# Editing a nanobody against an ArsR/SmtB family metalloregulator

The target was an ArsR/SmtB family transcription factor from Cytophagaceae, or possibly one domain of it: MEDEKRVERAAYVLKAVAHPLRIKIIQMLDEHRELNVSTIYKNLNAEQSLISHHLINMRDKGILDIRRSGKNIYYFLVDNAMSEVITCIYKSKVLS

The starting binder was a nanobody (VHH): QVQLVETGGGSVQAGDSLTLSCAASERLEIFKRFGWYRQVPGKEREPVAALRLYVPDTNYADSVEGRFTISRDNAKNTMYLRMSSLKPEDTAVYYCAAKLLGSTGGEYDYWGQGTQVTVSS

Structure prediction before any mutation:
């Protein structure tokens, strides 16, 4: 195992979710199995292009993936790891 | 461990209103779903209401739709069930439940101890 590369990848992944909108997107996708872009940006009251940027970035980093159903594209979390990180942070004293 | 504590139960007359509270020992933001259930002696516990937090959505049992409202107050770490137009059939022990963000499966992770609601005709 290449230990230095794993530490760098872990830091890369943590940095990728270190944004308020990305945390909110992860929370929404953990609550629902999958969502389209429209549902996400409307619920966050944010611009479509901004939300699309965050979604594509997190997908390119392996945090999210897509599923096609006909002409519709849905985003989903690859696993629950980032959701568990968020839960841990919300339980921490640093958030008081 | 997360603790959920129900309050607000009691005895009322048919047609009255009552609000149940469910206080959590943690920030509500660690959860993704809340529910209220009720149980009449000799019957199975049944769902009453459910609330999703991040893409807000509510669901109600047919028997209570239009009369009960589930809600929350994040600042107080508290979930509510507002019950109006109460009927004798609503008599039961009411339980709140919560599911953690990141938790898998369909089951709720935490349950309260229950609070009795009794509705007389």
């Amino acid at each position: 195992m290449e230990d230095e590369k794993r530490v760098e990848r872990a830091a890369y992944v943590l940095k990728a979710v270190a944004h308020p909108l990305r945390i909110k997107i992860i929370q929404m996708l953990d609550e629902h199995r999958e969502l389209n872009v429209s549902t996400i940006y409307k619920n966050l009251n944010a611009e479509q292009s901004l939300i699309s940027h965050h979604l594509i970035n997190m997908r390119d980093k392996g945090i999210l993936d897509i599923r096609r159903s006909g002409k519709n594209i849905y985003y989903f979390l690859v696993d629950n790891a980032m959701s568990e990180v968020i839960t841990c942070i919300y339980k921490s004293k640093v958030l008081s | 461990q997360v603790q959920l504590v129900e309050t607000g139960g009691g005895s009322v007359q048919a047609g009255d209103s009552l609000t149940l509270s469910c206080a959590a020992s943690e920030r509500l933001e660690i959860f993704k779903r809340f529910g209220w259930y009720r149980q009449v002696p000799g019957k199975e516990r049944e769902p009453v209401a459910a609330l999703r937090l991040y893409v807000p959505d509510t669901n109600y049992a047919d028997s209570v739709e239009g009369r009960f409202t589930i809600s929350r107050d994040n600042a107080k770490n508290t979930m509510y069930l507002r019950m109006s137009s109460l009927k004798p059939e609503d008599t039961a022990v009411y339980y709140c439940a919560a599911k953690l963000l990141g938790s898998t499966g369909g089951e709720y992770d935490y349950w309260g101890q229950g609070t009795q609601v009794t509705v007389s005709s």

The site was mostly helical. Target D30 and E31 formed an acidic patch, with Q27, M28 and the loop residue H32 nearby. The binder's CDR2 loop reached toward target N43, while CDR1 and CDR3 also met the target stretch from N80 onward. Numbering is sequential along each chain and follows no antibody scheme.

All structures and binding effects here were computed, not measured, and should be read as predictions. Each variant was compared with the reference, the best design up to that point, beginning with the starting nanobody. Edited positions always belong to the binder.

## 1. R27→I + K32→Y + Y54→N

R27 had touched target L95, K32 had formed a salt bridge with target D30, and Y54 had lain against target Q27, M28 and E31. Predicted binding was greatly reduced. No reliable pose emerged; losing the charge pair or the aromatic ring could have contributed.

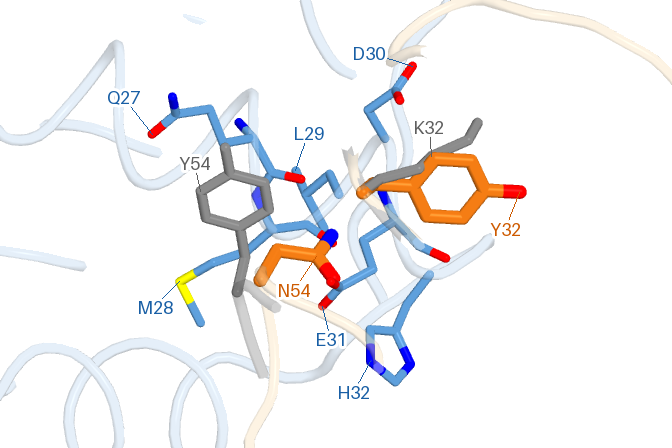
Y54→N and K32→Y laid onto the reference pose near target Q27, D30 and E31, with old side chains gray, new ones orange and target residues blue. In every panel, a dashed line is a polar contact in that particular model; the description keeps to bonds found in a majority of the models.

## 2. E29→N + R52→Q + L101→R

E29 had contacted target Y90, R52 target E31 and H32, and L101 target Q27, D30 and I86. The calculation strongly disfavored the variant. It could not be placed with confidence, and no one edit could be blamed.

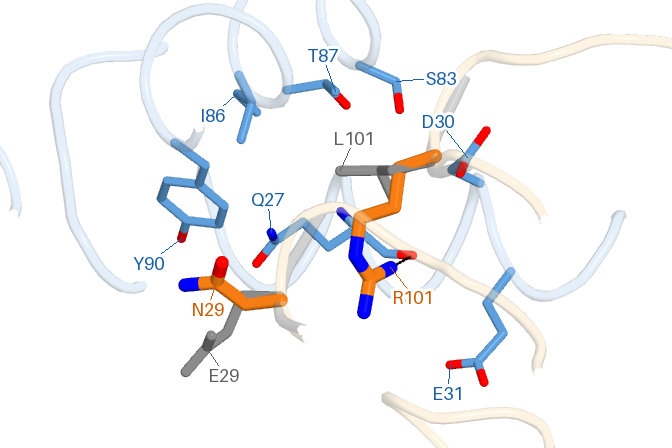
L101→R and E29→N with target D30, I86 and Y90.

## 3. K32→R + Y54→H + G102→P

K32 had paired with target D30, Y54 had covered target Q27 and M28, and the G102 backbone had hydrogen-bonded to target D30 and N80. A large predicted loss followed, with no dependable pose. Proline lacks an amide hydrogen and restricts the backbone, making it one possible cause.

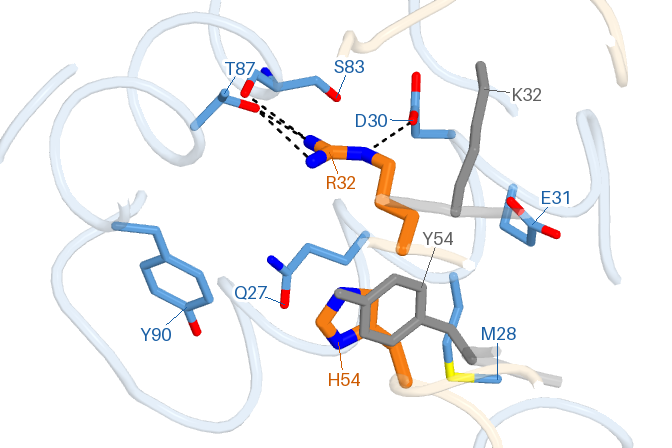
K32→R and Y54→H with target Q27, M28 and D30.

## 4. V55→F

V55 had rested against target M28, H32 and N43, its backbone bonded to target E31. Predicted affinity decreased sharply. The model gave no trustworthy contacts to explain why; perhaps the loop, with its existing neighbors, could not seat the ring.

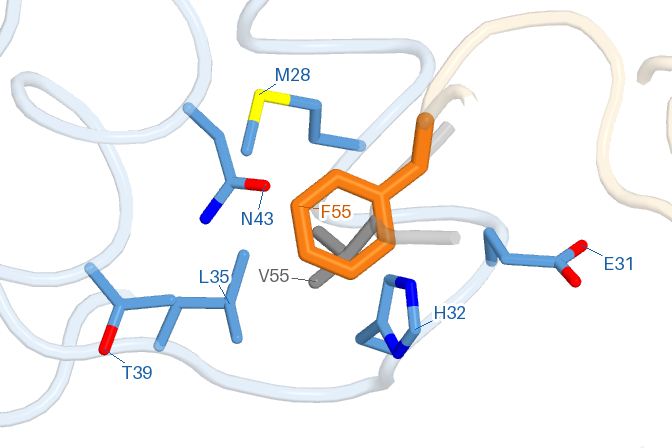
V55→F with target M28, H32, L35 and T39.

## 5. I30→Y + R52→V + L101→Y

I30 had met target Y90 and K91, R52 target E31 and H32, and L101 target Q27, D30 and I86. The variant was predicted to bind far more weakly. With all three loops altered and its placement uncertain, the cause remained open.

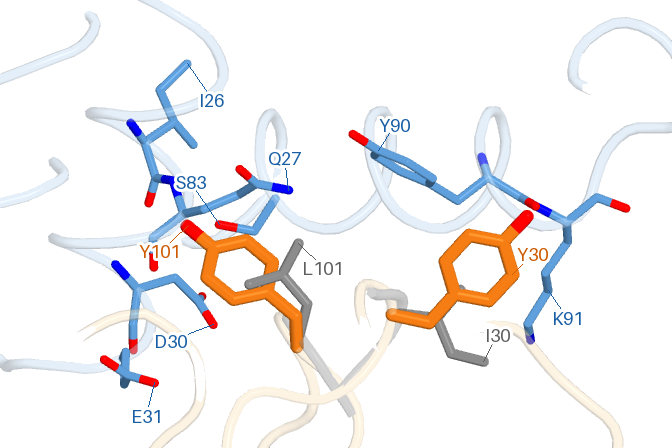
L101→Y and I30→Y laid onto the reference pose near target D30, Y90 and K91.

## 6. L101→Y

Besides touching target Q27, D30 and I86, L101 had made a backbone hydrogen bond to target T87. Predicted binding was essentially unchanged, and the edit was not kept.

Tyrosine gave up target I86 but hydrogen-bonded to target E31. Binder Y54 reached target K24 and binder G102 bonded to target S83, while binder K32 lost its bond to the target D30 backbone and binder V55 left target M28. These exchanges probably cancelled out.

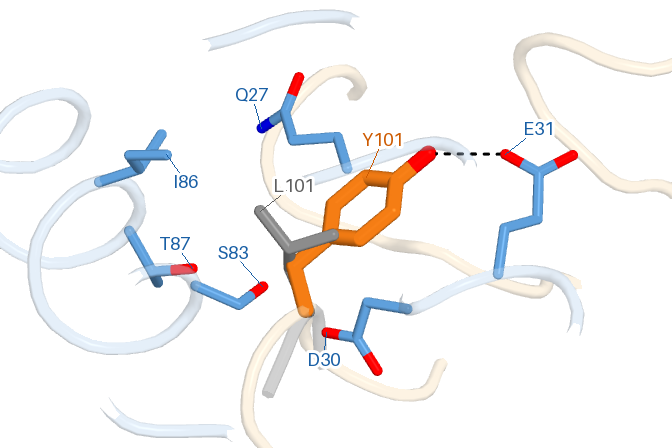
L101→Y with target Q27, D30, E31 and I86.

## 7. V55→L

The valine had contacted target M28, H32 and N43. Leucine brought a large predicted loss and no credible pose. Hydrophobic character alone was apparently insufficient at this position.

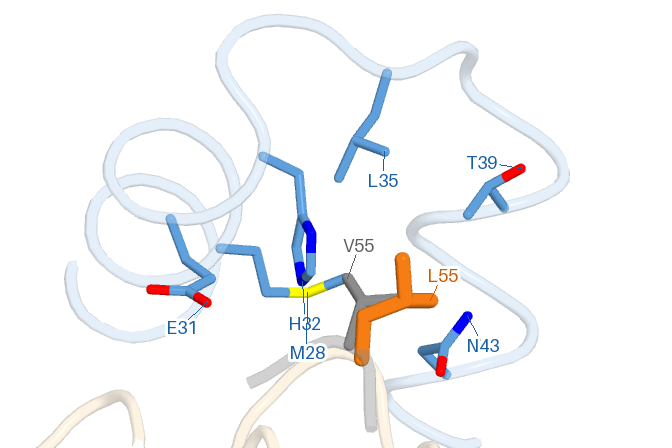
V55→L with target M28, H32 and N43.

## 8. R27→G + V55→L + G102→N

R27 had bonded to the backbone of target L95, V55 had touched target M28, H32 and N43, and G102 had bonded to target D30 and N80. Predicted affinity decreased steeply, leaving the geometry unresolved. V55→L had done similar harm alone and may have been enough.

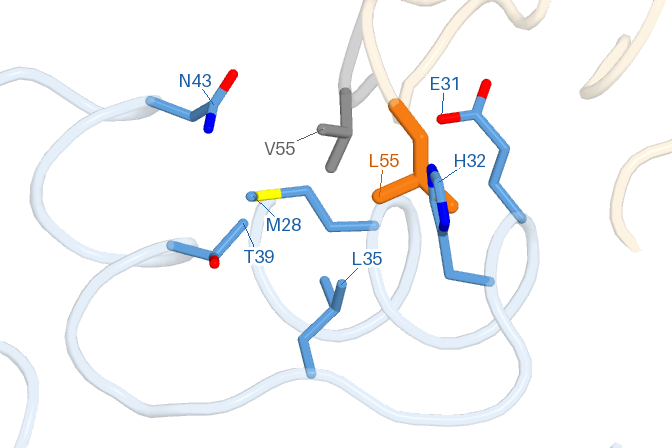
V55→L laid onto the reference pose near target M28, H32 and N43.

## 9. E26→D + R52→H + L53→W

E26 had only grazed target K91, R52 had lain against target E31 and H32, and the L53 backbone had bonded to target E31. This combination was heavily disfavored by the calculation. No convincing complex was available to show which edit mattered.

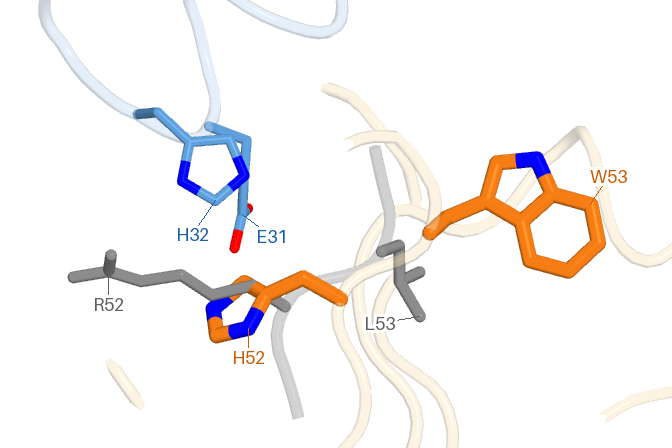
R52→H and L53→W with target E31 and H32.

## 10. L53→N + P56→V + L101→I

L53 had bonded to target E31, P56 had brushed target N43, and L101 had met target Q27, D30 and I86. Predicted binding was much reduced, and the pose was uncertain. Removing proline or adding branching near the backbone might have reshaped the loops.

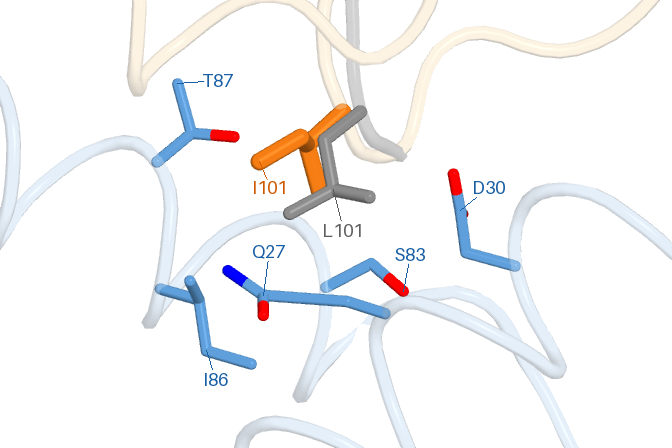
L101→I with target Q27, D30 and I86.

## 11. L101→E

The leucine had sat against target Q27, D30 and I86. With glutamate, the nanobody was predicted to bind much more weakly. Although no reliable contacts emerged, repulsion from target D30 and E31 was a plausible reason.

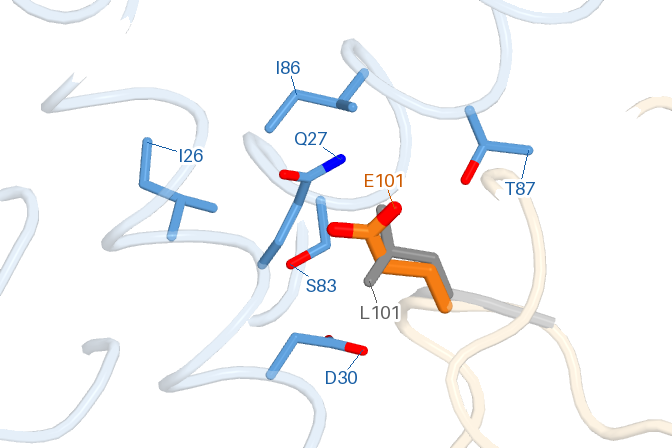
L101→E laid onto the reference pose near target Q27, D30 and I86.

## 12. Y54→L

Y54 had covered target Q27, M28 and E31, with a backbone hydrogen bond to the last. Predicted affinity decreased.

Leucine kept target Q27 and M28 but lost E31, and the binder shifted. Binder R33 gained a salt bridge to target E31 and binder V55 reached target L35 and T39, but CDR1 lost contacts with target Y90 and a bond to L95. The broad ring had probably helped set the binder's orientation.

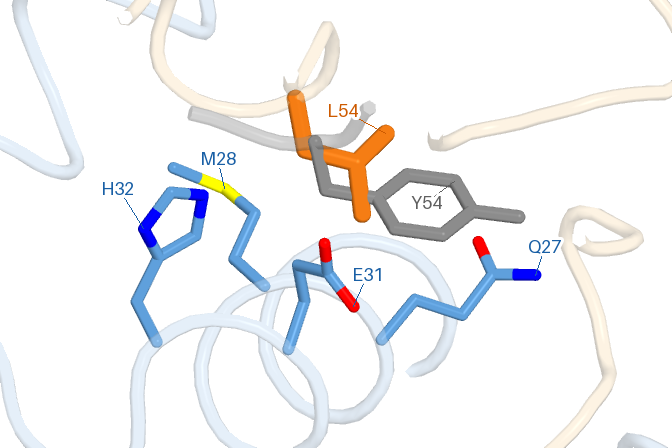
Y54→L with target Q27, M28 and E31.

## 13. R27→S + Y54→L + G102→E

R27 had touched target L95, Y54 target Q27, M28 and E31, and G102 target D30 and N80. The result was a large predicted loss without a settled pose. It exceeded that of Y54→L alone, possibly because another carboxylate approached target D30.

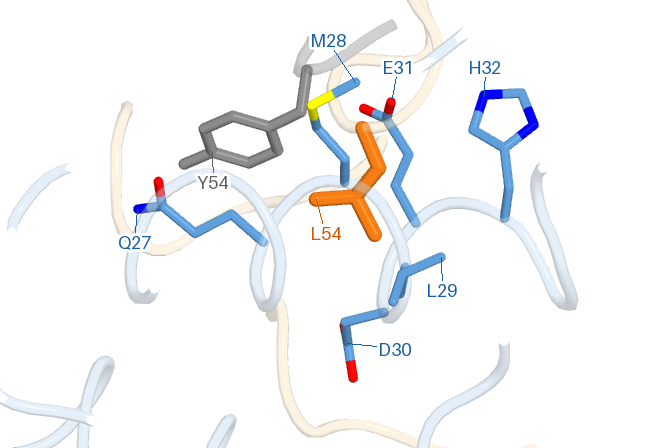
Y54→L laid onto the reference pose near target Q27, M28 and E31.

## 14. R52→Q + L53→W + L101→Y

R52 had contacted target E31 and H32, the L53 backbone target E31, and L101 target Q27, D30 and I86. Predicted binding was improved, and this variant became the reference.

Binder Q52 touched only target E31, W53 preserved the backbone bond, and Y101 added a hydrogen bond to the same glutamate. Binder Y54 traded packing against target E31 for K24 and L44; the changes at binder K32, V55 and G102 seen in variant 6 recurred. Since L101→Y alone had been neutral, the gain probably required one or both CDR2 edits, perhaps through loop shape.

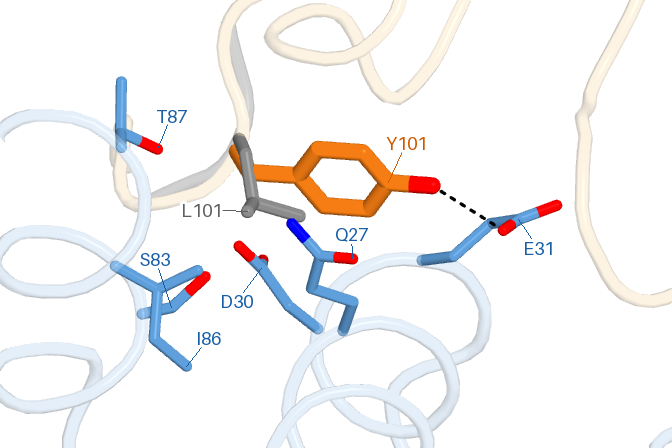
L101→Y with target Q27, D30, E31 and T87.

## 15. Y101→I + S103→D + T104→I

Y101 had hydrogen-bonded to target E31 and T87, S103 had skimmed target D30 and N80, and T104 had just reached target N80. The calculation strongly disfavored these edits and yielded no secure placement. Losing the tyrosine or adding negative charge near target D30 could have been responsible.

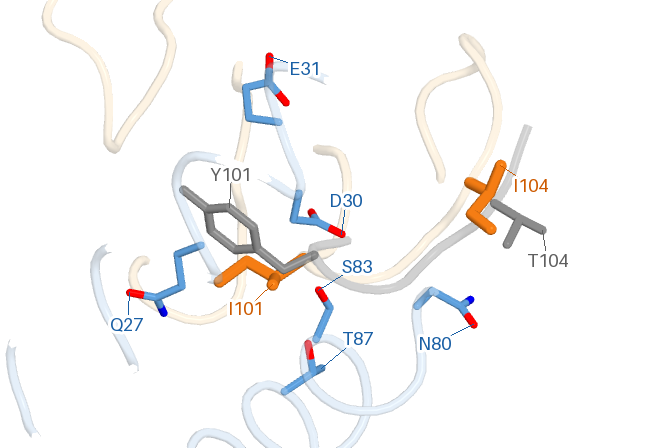
Y101→I and T104→I with target D30, E31 and N80.

## 16. G102→T

In the reference, the G102 backbone had bonded to target D30 and S83. Predicted binding was severely reduced, with no well-defined complex. This close approach probably depended on glycine's small size or its freedom to adopt unusual backbone angles.

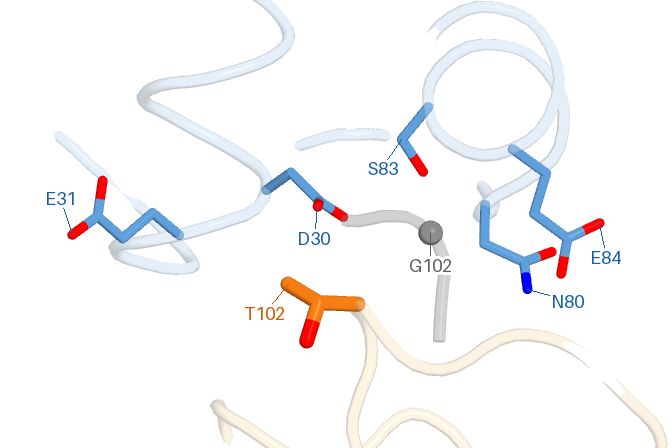
G102→T with target D30, N80 and S83.

## 17. V55→F

V55 had by now retained packing only against target H32. The edit produced a predicted gain and was carried into a new reference.

Phenylalanine spanned target M28, H32, L35 and T39, a largely nonpolar surface suited to a ring, and its backbone bonded to target E31. Binder Y54 regained packing against target E31 and bonded to N43 but left L44. Binder T104 met target N80, while binder I30 left target T87. The same edit had been strongly disfavored in variant 4, so the edits adopted in variant 14 had presumably positioned the loop to accept it.

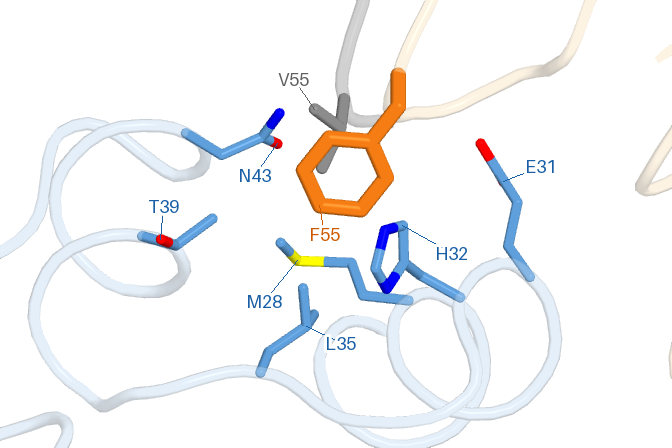
V55→F with target M28, H32, L35 and T39.

## 18. Y54→V

Y54 had lain across target K24, Q27, M28 and E31, hydrogen-bonding to Q27 and, through its backbone, to E31 and N43. Predicted affinity decreased greatly. Valine retained only target M28 and E31, and binder F55 lost its backbone bond to target E31. The short side chain apparently could not replace tyrosine's reach and hydroxyl group.

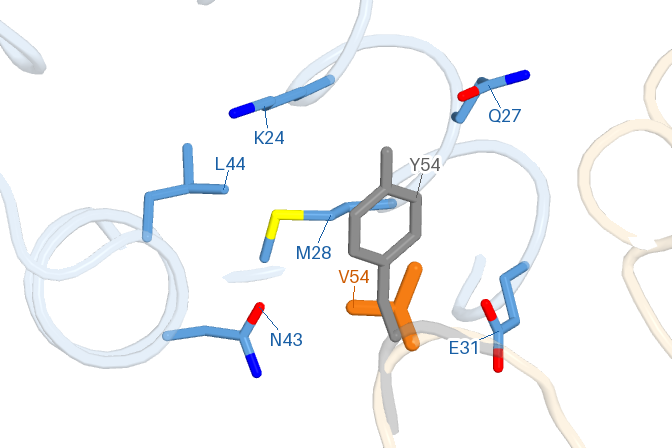
Y54→V with target K24, Q27, M28 and E31.

## The resulting design and the preferences of the site

The best design was variant 17, carrying R52→Q + L53→W + V55→F + L101→Y: QVQLVETGGGSVQAGDSLTLSCAASERLEIFKRFGWYRQVPGKEREPVAALQWYFPDTNYADSVEGRFTISRDNAKNTMYLRMSSLKPEDTAVYYCAAKLYGSTGGEYDYWGQGTQVTVSS

It was predicted to bind far more tightly than the starting nanobody, although confidence in its modeled interface was only moderate.

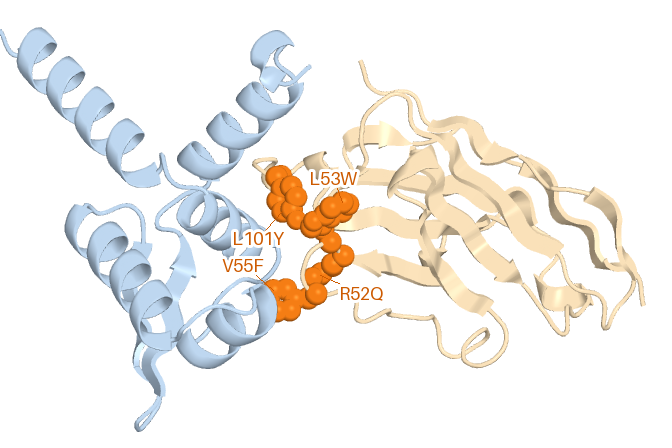
The whole final complex, with the target pale blue, the binder pale orange and side chains that differ from the start as orange spheres.

The predictions favored a binder that surrounded the target's acidic pair with complementary groups. Target D30 took a salt bridge from binder K32 and a backbone bond from G102, while target E31 took hydrogen bonds from the backbone of binder residues 53 to 55 and from Y101. At the edge, binder I30 supplied nonpolar contact with target Y90 and K91, though neither I30 nor K32 was edited alone.

On the binder, the calculation preferred tyrosine at 54, glycine at 102 and a large uncharged side chain at 101, where leucine and tyrosine were comparable in the starting design. Phenylalanine at 55 was favored for covering the target surface around M28 and L35, but only with binder Q52, W53 and Y101 in place, whose individual shares were not resolved.

The predictions argued against smaller aliphatic residues at binder position 54, negative charge at 101, replacing glycine at 102, and enlarging position 55 in the otherwise unedited nanobody.